The target was the addiction module killer protein from Halobacteriovoraceae.

Target sequence: MKIIKSSKFHKWYKKIDLTQKIQADVRITRILVDSHFGVFKKIDDIYELKFKTGLRVYYSFDGLQLILLLNGGRKNTKRDQNNDIEQAKVIYEEYLNGKSI

Starting minibinder sequence: SFEERRREEEDEYRLTEDEKRELQELMDERERLLEIVERLEEEIKKGEGGNERRIRRRIRRIKPRLRRLLRRMHEILRARNMWDSDDDYIQ

Predicted complex (target, then binder):
């Protein structure tokens, strides 16, 4: 199982603080180590990791072995969450069309 | 400052400097172990390692080390109420 990060995810990750980086990395590492995809919210073709602190991470798959980290955000408003979701869908669609992220 | 705006701050959502340092060390070790696993898995795929059983044993030994790192990071984050039920699969 392998992880690929979008350029949007990289930019977001650079901007968040150390605490948020650790939260994201711990959740992602657990997925990699245990081969279990936890109970997360599925939204059409993408998935949403939710954190008690309000952090959100969006991801999807290419086959059984490849996980795509699409973007991240915070739980602020439904509009902000919808924007993050739509951005994640666009990133995923562009990846599938060109297999480049 | 922004810190004054947050009061004595939400100790539940703020790491001490010692906790930040420990978490950074744990994350660095995590990264190193994941890089080793990735390299070993690639050796199996290429068939260049010669002894797949020995390589798989080495990967199996790394997994518990990663689990211990995750458990310690979880303990630190949980003490600050930064870990929640959305992570139920560690339980």
């Amino acid at each position: 199982m392998k992880i690929i990060k979008s350029s949007k995810f990289h930019k977001w990750y650079k901007k968040i603080d150390l605490t948020q980086k650790i939260q994201a990395d711990v959740r992602i590492t657990r997925i990699l180590v245990d081969s279990h995809f936890g109970v997360f919210k599925k939204i059409d073709d993408i998935y949403e990791l939710k954190f008690k602190t309000g952090l959100r991470v969006y991801y999807s798959f290419d086959g059984l072995q490849l996980i795509l980290l699409l973007n991240g955000g915070r739980k602020n408003t439904k509009r902000d969450q919808n924007n993050d979701i739509e951005q994640a869908k666009v990133i995923y669609e562009e990846y599938l069309n060109g297999k480049s992220i | 400052s922004f810190e004054e705006r947050r009061r004595e701050e939400e100790d539940e959502y703020r790491l001490t400097e010692d906790e930040k340092r420990e978490l950074q060390e744990l994350m660095d070790e995590r990264e190193r172990l994941l890089e080793i696993v990735e390299r070993l898995e690639e050796e199996i795929k290429k068939g260049e390692g010669g002894n797949e059983r020995r390589i798989r044993r080495r990967i199996r030994r790394i997994k518990p080390r990663l689990r211990r790192l995750l458990r310690r990071m979880h303990e630190i984050l949980r003490a600050r109420n930064m870990w929640d039920s959305d992570d139920d699969y560690i339980q």

All structures, and all judgments of whether an edit strengthened, weakened or preserved binding, were computed rather than measured.

The first mutant, with histidine in place of both Gln24 and Arg30 of the binder and glycine in place of Met82, was predicted to lower affinity sharply. Binder Arg30 had lain against target Asp25 and hydrogen-bonded to Thr29. Met82 had met target Thr19 and made a backbone hydrogen bond to Gln23, whereas Gln24 only grazed target Leu18. The mutant could not be placed reliably on the target, and the starting design remained the parent.

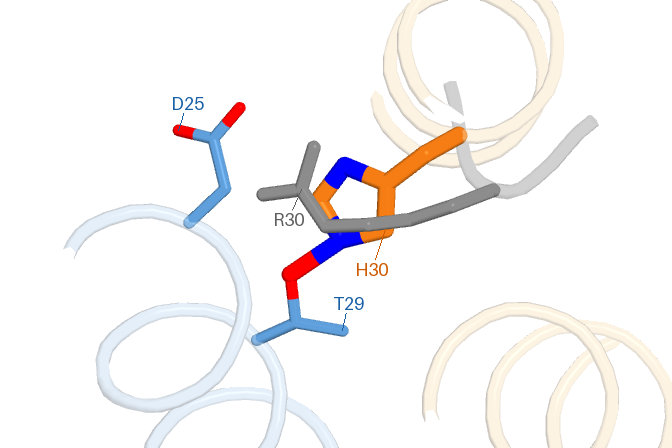
Histidine (orange) in place of binder Arg30 (gray), with target Asp25 and Thr29 (blue). Throughout, dashed lines are the polar contacts of just the one model drawn; the text follows the consensus of the predictions, so the two can differ.

For asparagine in place of Asp86, the model returned essentially unaltered binding. Either side chain at this binder loop position only brushed target Val39, suggesting that the charge mattered little in this pose. Binder Leu34 gained a contact with target Leu32, but the edit was not kept.

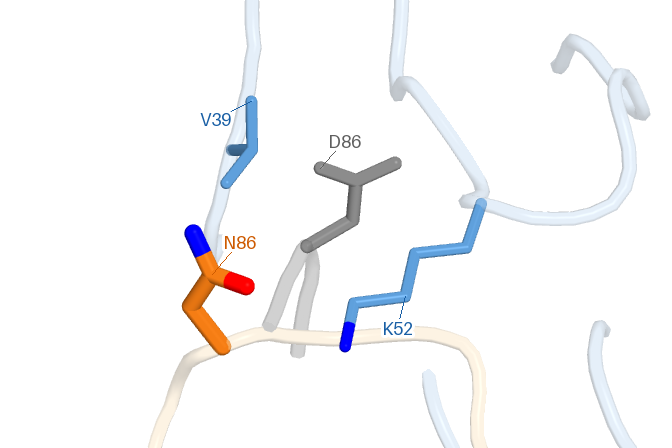
Asparagine in place of binder Asp86, with target Val39 and Lys52 and the old binder overlaid on the new pose.

The mutant with methionine in place of Leu70 was compared with the parent, and its predicted binding was better. From binder helix 3, both residues rested against target Val26, Thr29 and Arg30. Since the partners were unchanged, the longer, more flexible methionine may simply have fitted this helical surface more closely than branched leucine. This mutant became the parent.

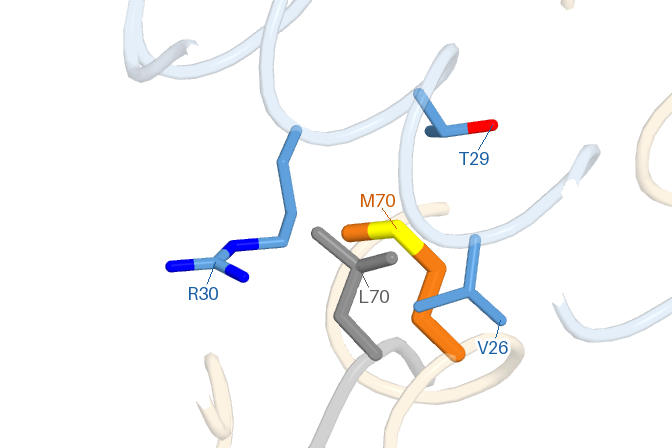
Methionine in place of binder Leu70, with target Val26, Thr29 and Arg30.

Carrying histidine in place of Arg30, glycine in place of Met82 and glutamate in place of Asp84, the binder was predicted to bind far more weakly than the parent. No dependable pose emerged. In the parent, binder Arg30 formed a salt bridge with target Asp25 and a hydrogen bond to Thr29, Met82 engaged target Thr19 and Gln23, and Asp84 touched target Lys52. The two edits shared with the first mutant were plausible causes, as histidine is shorter than arginine and mostly uncharged, and glycine loosens a loop, but neither was tested alone.

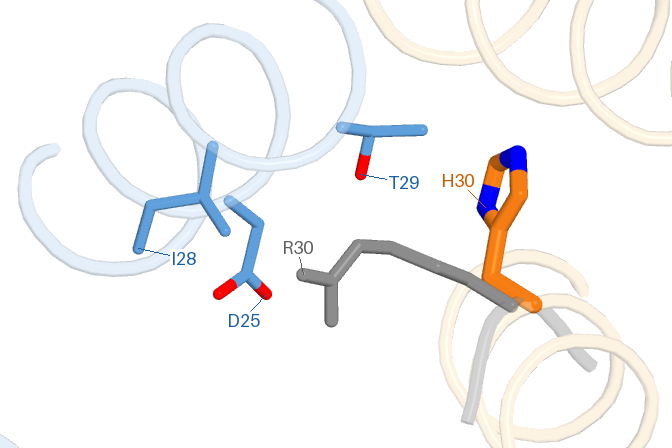
Histidine in place of binder Arg30, overlaid on the parent's pose, with target Asp25, Ile28 and Thr29.

The prediction for tryptophan in place of Asp87 amounted to a neutral change. The binder's aspartate had touched target Gly38 and Val39 and made backbone-mediated hydrogen bonds with target Arg30 and Val39. Tryptophan instead leaned on target Arg30, while binder Glu42 gained a salt bridge to target Lys2. Gains and losses may have cancelled, and the parent was retained.

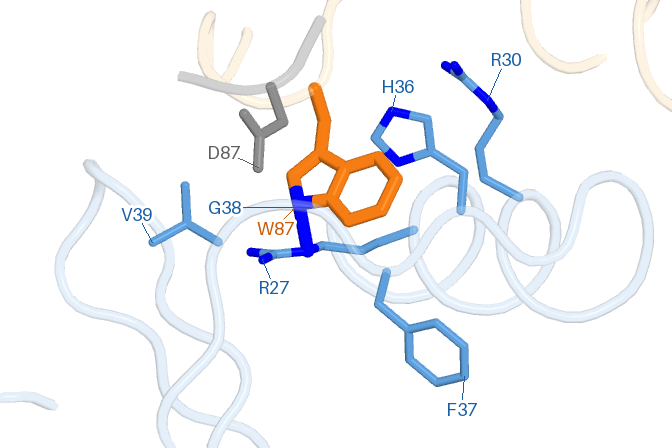
Tryptophan in place of binder Asp87, with target Arg27, Arg30, His36, Phe37, Gly38 and Val39.

The mutant with glutamine in place of Arg67 was classed by the model as strongly affinity-lowering. From binder helix 3, arginine had lain against target Val33 and formed a salt bridge with Asp34. Glutamine made only a hydrogen bond to Asp34. Binder Met27 and Leu77 also lost contact with target Lys21 and Thr19, respectively, although Glu42 again paired with target Lys2. The site appeared to need arginine's positive charge, its reach, or both.

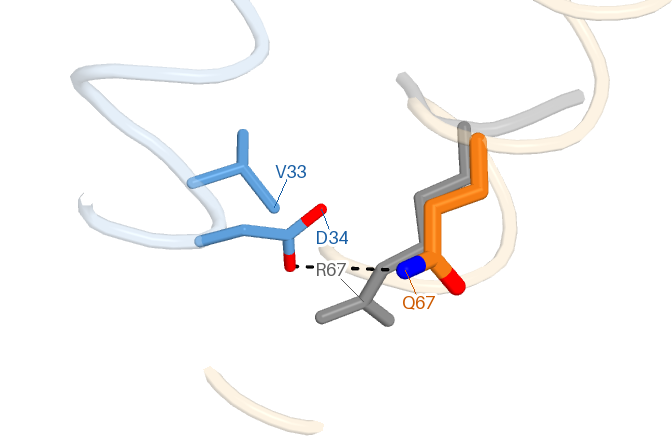
Glutamine in place of binder Arg67, with target Val33 and Asp34.

Modelling isoleucine in place of Leu34, phenylalanine in place of Glu41 and histidine in place of Leu77 gave severely impaired binding. Binder Leu34 had contacted target Leu32, Leu77 had sat against target Thr19 and Ile22, and Glu41 had scarcely reached target Met1. A polar histidine could be a poor partner for Ile22, but with three edits and no trustworthy pose, the cause remained open.

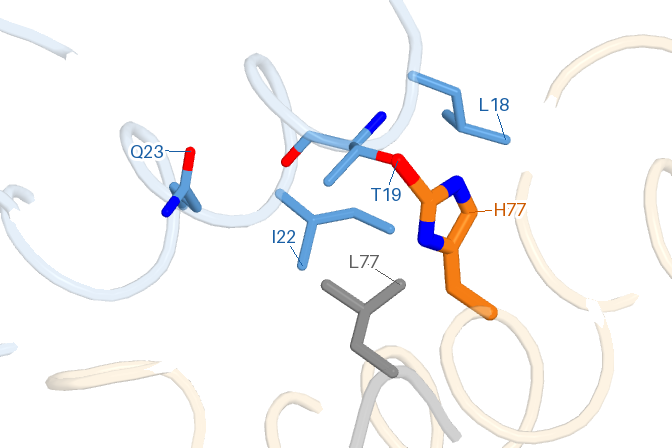
Histidine in place of binder Leu77, with target Leu18, Thr19, Ile22 and Gln23.

When the mutant with aspartate in place of Glu4 was assessed against the parent, its computed binding was about equivalent. Neither acidic residue in binder helix 1 made lasting contact with the target, and the edit was set aside.

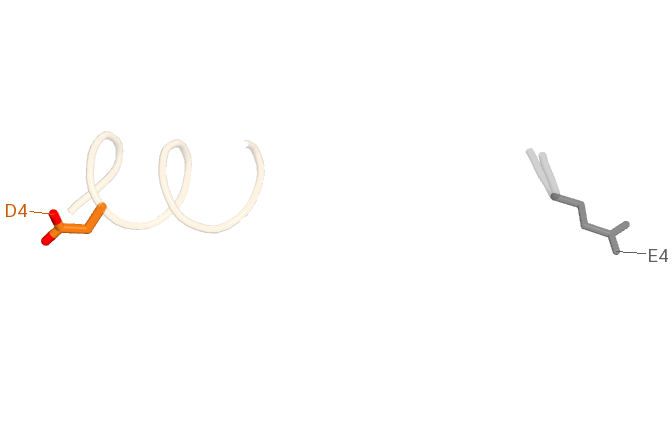
Aspartate in place of binder Glu4, with the old binder overlaid on the new pose and no target residue close enough to draw.

With tyrosine in place of Leu15, histidine in place of Arg30 and valine in place of Ser85, the binder formed a weaker modelled interaction than the parent. The pose shifted. Binder His30 still touched target Asp25 and hydrogen-bonded to Thr29, but the salt bridge was gone. Tyr15 hydrogen-bonded to target Thr19, which leucine had only skimmed, while Leu77 lost that threonine and Val85 lacked serine's faint contact with target Lys52. The missing charge pair probably contributed, though its effect was not isolated.

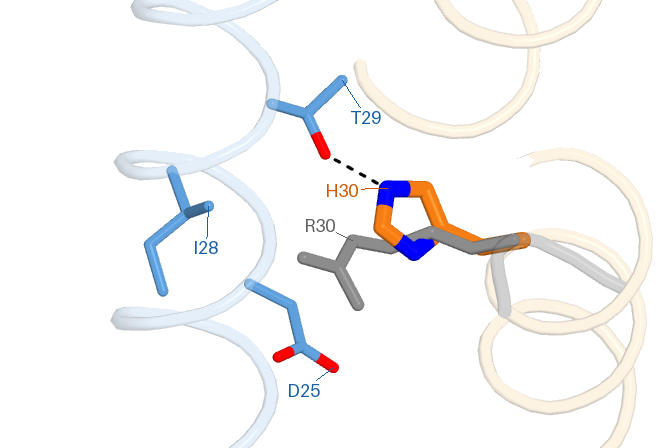
Histidine in place of binder Arg30, with target Asp25, Ile28 and Thr29.

Taken together, phenylalanine in place of both Lys20 and Glu38 and asparagine in place of Asp86 were a large predicted setback. Binder Phe20 preserved the contact with target Leu18, Phe38 settled against target Lys2 and Leu32 where glutamate had hardly reached Lys2, and Glu41 gained a hydrogen bond to the backbone of target Met1. However, Asn86 touched target Lys52 without the salt bridge that Asp86 made in this parent. Binder Met27 also lost target Leu18 and Lys21, and Tyr89 lost target Arg30. These losses apparently outweighed the added aromatic packing.

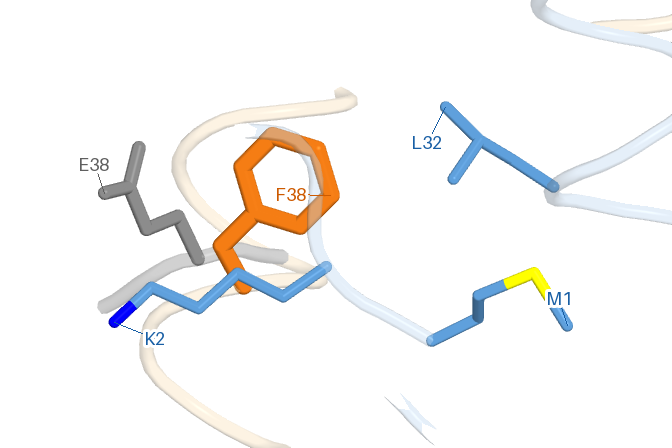
Phenylalanine in place of binder Glu38, with target Met1, Lys2 and Leu32.

The mutant with glutamate in place of Asp84 was predicted to be affinity-preserving. Both acidic loop residues lay against target Lys52, so the extra length seemed tolerable with the charge intact. The edit was not adopted, but it now looked an unlikely cause of the earlier loss alongside binder His30 and Gly82.

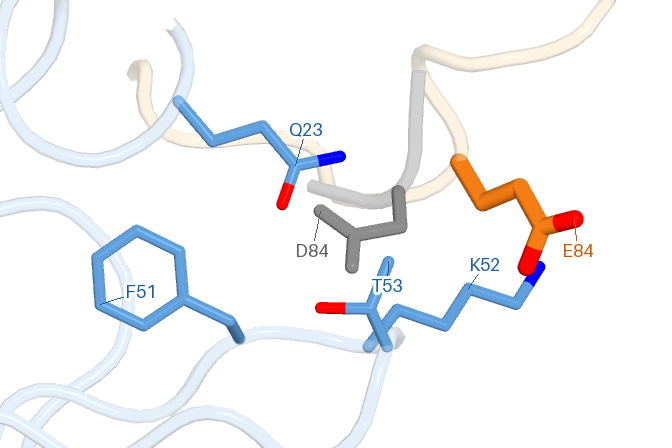
Glutamate in place of binder Asp84, with target Gln23, Phe51, Lys52 and Thr53.

For threonine in place of Met27, leucine in place of Trp83 and histidine in place of Asp87, the model reported greatly impaired binding. The mutant's placement was uncertain. In the parent, binder Met27 spanned target Leu18, Lys21 and Ile22, Trp83 covered target Val26, and Asp87 engaged target Arg30, Gly38 and Val39. Short, polar threonine might have been unable to fill methionine's space, although the other edits could have shared the blame.

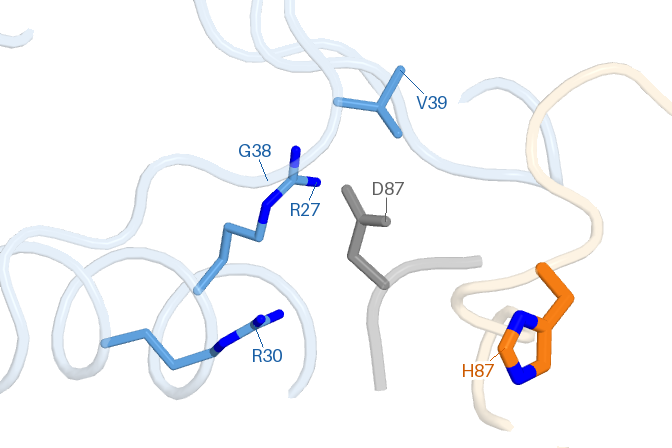
Histidine in place of binder Asp87, overlaid on the parent's pose, with target Arg27, Arg30, Gly38 and Val39.

The mutant with arginine in place of Glu25 was weighed against the parent, and its predicted binding was much the same. This position in binder helix 2 had no persistent target contact before or after, which likely explained the tolerance of a charge reversal. The glutamate stayed.

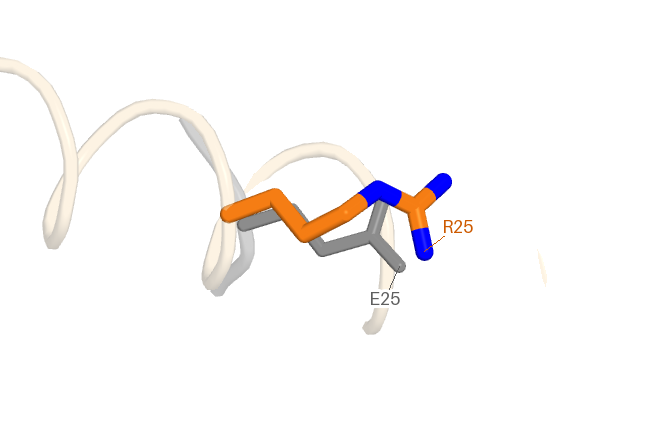
Arginine in place of binder Glu25, with no target residue close enough to draw.

Carrying glutamate in place of Asp87, the binder formed a computed interaction that roughly matched the parent's. Glutamate kept none of aspartate's steady contacts with target Arg30, Gly38 and Val39. Together with the tryptophan result, this suggested that those contacts contributed little. The parent was unchanged.

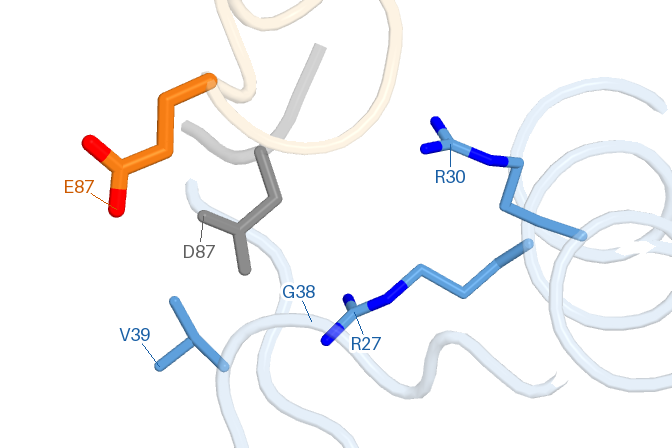
Glutamate in place of binder Asp87, with target Arg27, Arg30, Gly38 and Val39.

The combined prediction for serine in place of Glu8, tyrosine in place of His74 and phenylalanine in place of Ile90 was an improvement. Binder positions 8 and 74 had no stable target contact in either design. Phe90, unlike isoleucine, rested on target Val26, while nearby Asp87 gained a salt bridge to target Arg30 and Tyr89 reached target His36. The larger hydrophobic ring may have anchored the binder's tail, but no mutant separated the three edits. All were carried into the new parent.

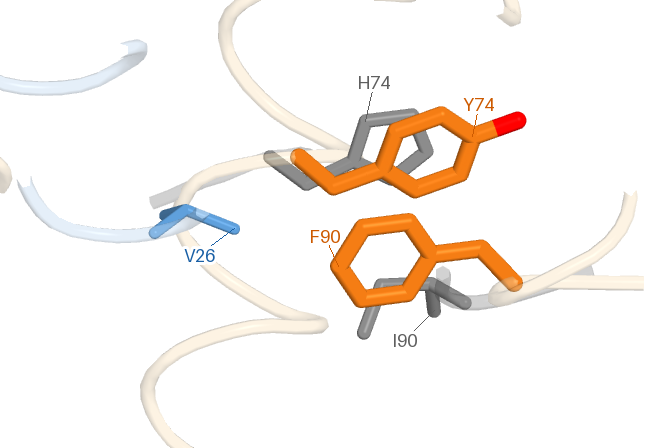
Phenylalanine in place of binder Ile90 and tyrosine in place of binder His74, with target Val26.

Aspartate in place of Glu4, tried on this new parent, was again classed computationally as affinity-preserving. Neither residue engaged the target consistently, and the edit was not kept.

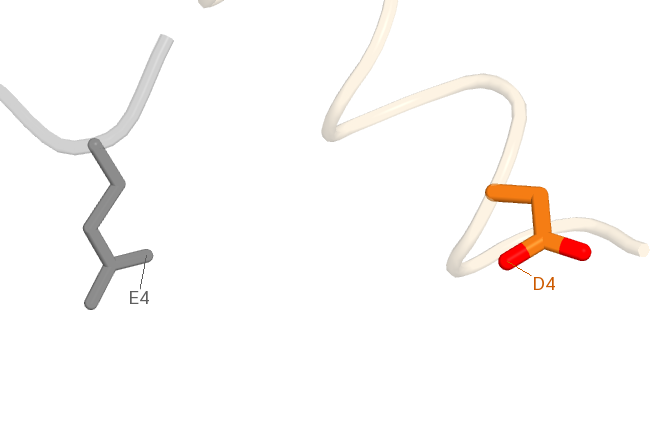
Aspartate in place of binder Glu4, with the old binder laid onto the new pose and no target residue near enough to show.

With valine in place of Trp83, the model indicated improved binding. The binder's tryptophan had pressed against target Gln23 and Val26, whereas valine only grazed Gln23 and Thr53. Elsewhere, binder Asp84 and Glu42 gained salt bridges to target Lys52 and Lys2, respectively, and binder Arg30 added a hydrogen bond to the backbone of target Asp25. Removing the bulky ring may have let the binder settle, with Phe90 already covering Val26. The earlier leucine here had come with two other edits and without Phe90, so it was not directly comparable. The valine mutant became the parent.

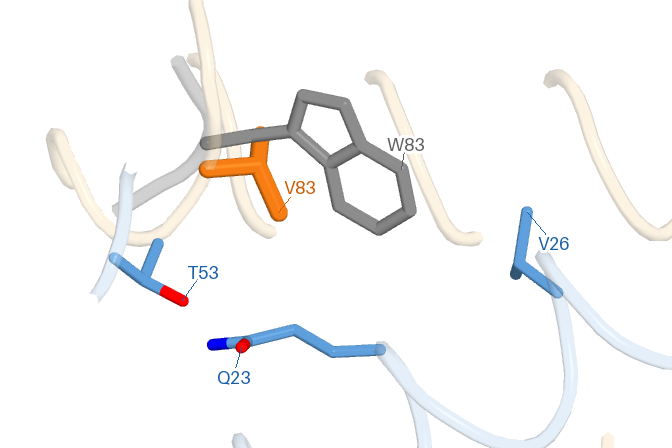
Valine in place of binder Trp83, with target Gln23, Val26 and Thr53.

The mutant with alanine in place of Asp84 was evaluated against that parent, and its predicted binding was far worse. Alanine lost the salt bridge to target Lys52 and hardly reached that residue, and binder Arg30 lost its hydrogen bond to the backbone of target Asp25. Since glutamate had been tolerated earlier, negative charge was probably what this position supplied. Asp84 was retained.

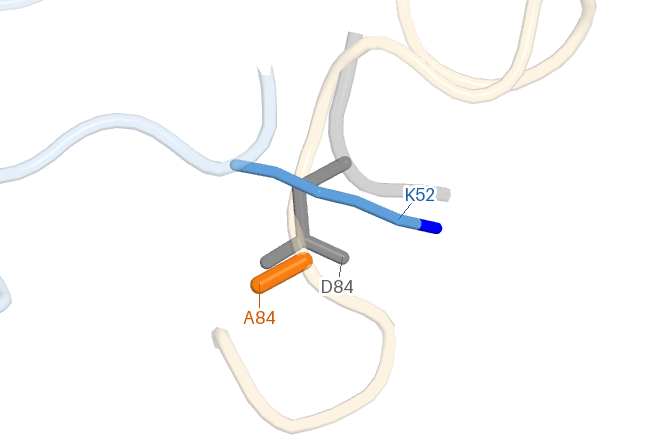
Alanine in place of binder Asp84, with target Lys52.

The best design carried Ser8, Met70, Tyr74, Val83 and Phe90, and was predicted to bind far better than the starting design, with a confidently modelled interface.

Final sequence: SFEERRRSEEDEYRLTEDEKRELQELMDERERLLEIVERLEEEIKKGEGGNERRIRRRIRRIKPRLRRLMRRMYEILRARNMVDSDDDYFQ

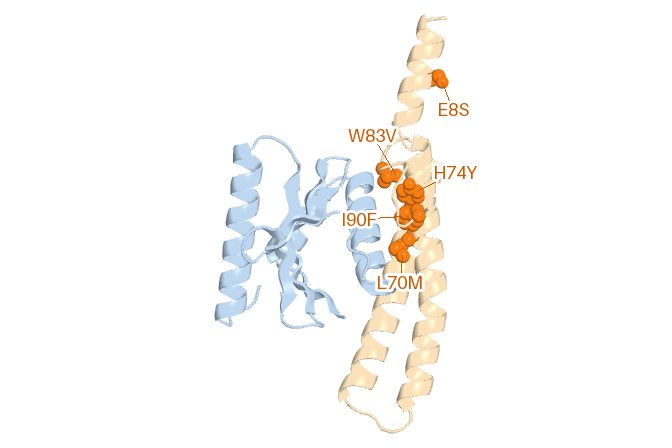
The final complex, with the target in pale blue, the binder in pale orange and side chains that differ from the start as orange spheres.

The predictions favored a binder that covered the target's helical face from Leu18 to Val33 with largely hydrophobic side chains. Binder Leu23, Met27, Met73 and Leu77 surrounded target Ile22, while Met82 met target Thr19, Leu34 met target Leu32 and Leu66 met target Thr29 and Val33. Near target Val26, methionine was preferred to leucine at binder position 70. Phenylalanine at 90 was part of a favorable combination, and in that background valine was preferred to tryptophan at 83.

Around this core, the predictions favored complementary charges: arginine at binder position 67 for target Asp34, an acidic residue at 84 for target Lys52 and, on evidence from combined edits only, arginine at 30 for target Asp25 and Thr29. The edits tried singly at binder positions 4, 25 and 87 made little difference. The clearest thing to avoid was removing the charge at 67 or 84. Less directly, the predictions also argued against histidine at 30, glycine at 82 and polar replacements for binder Met27 or Leu77.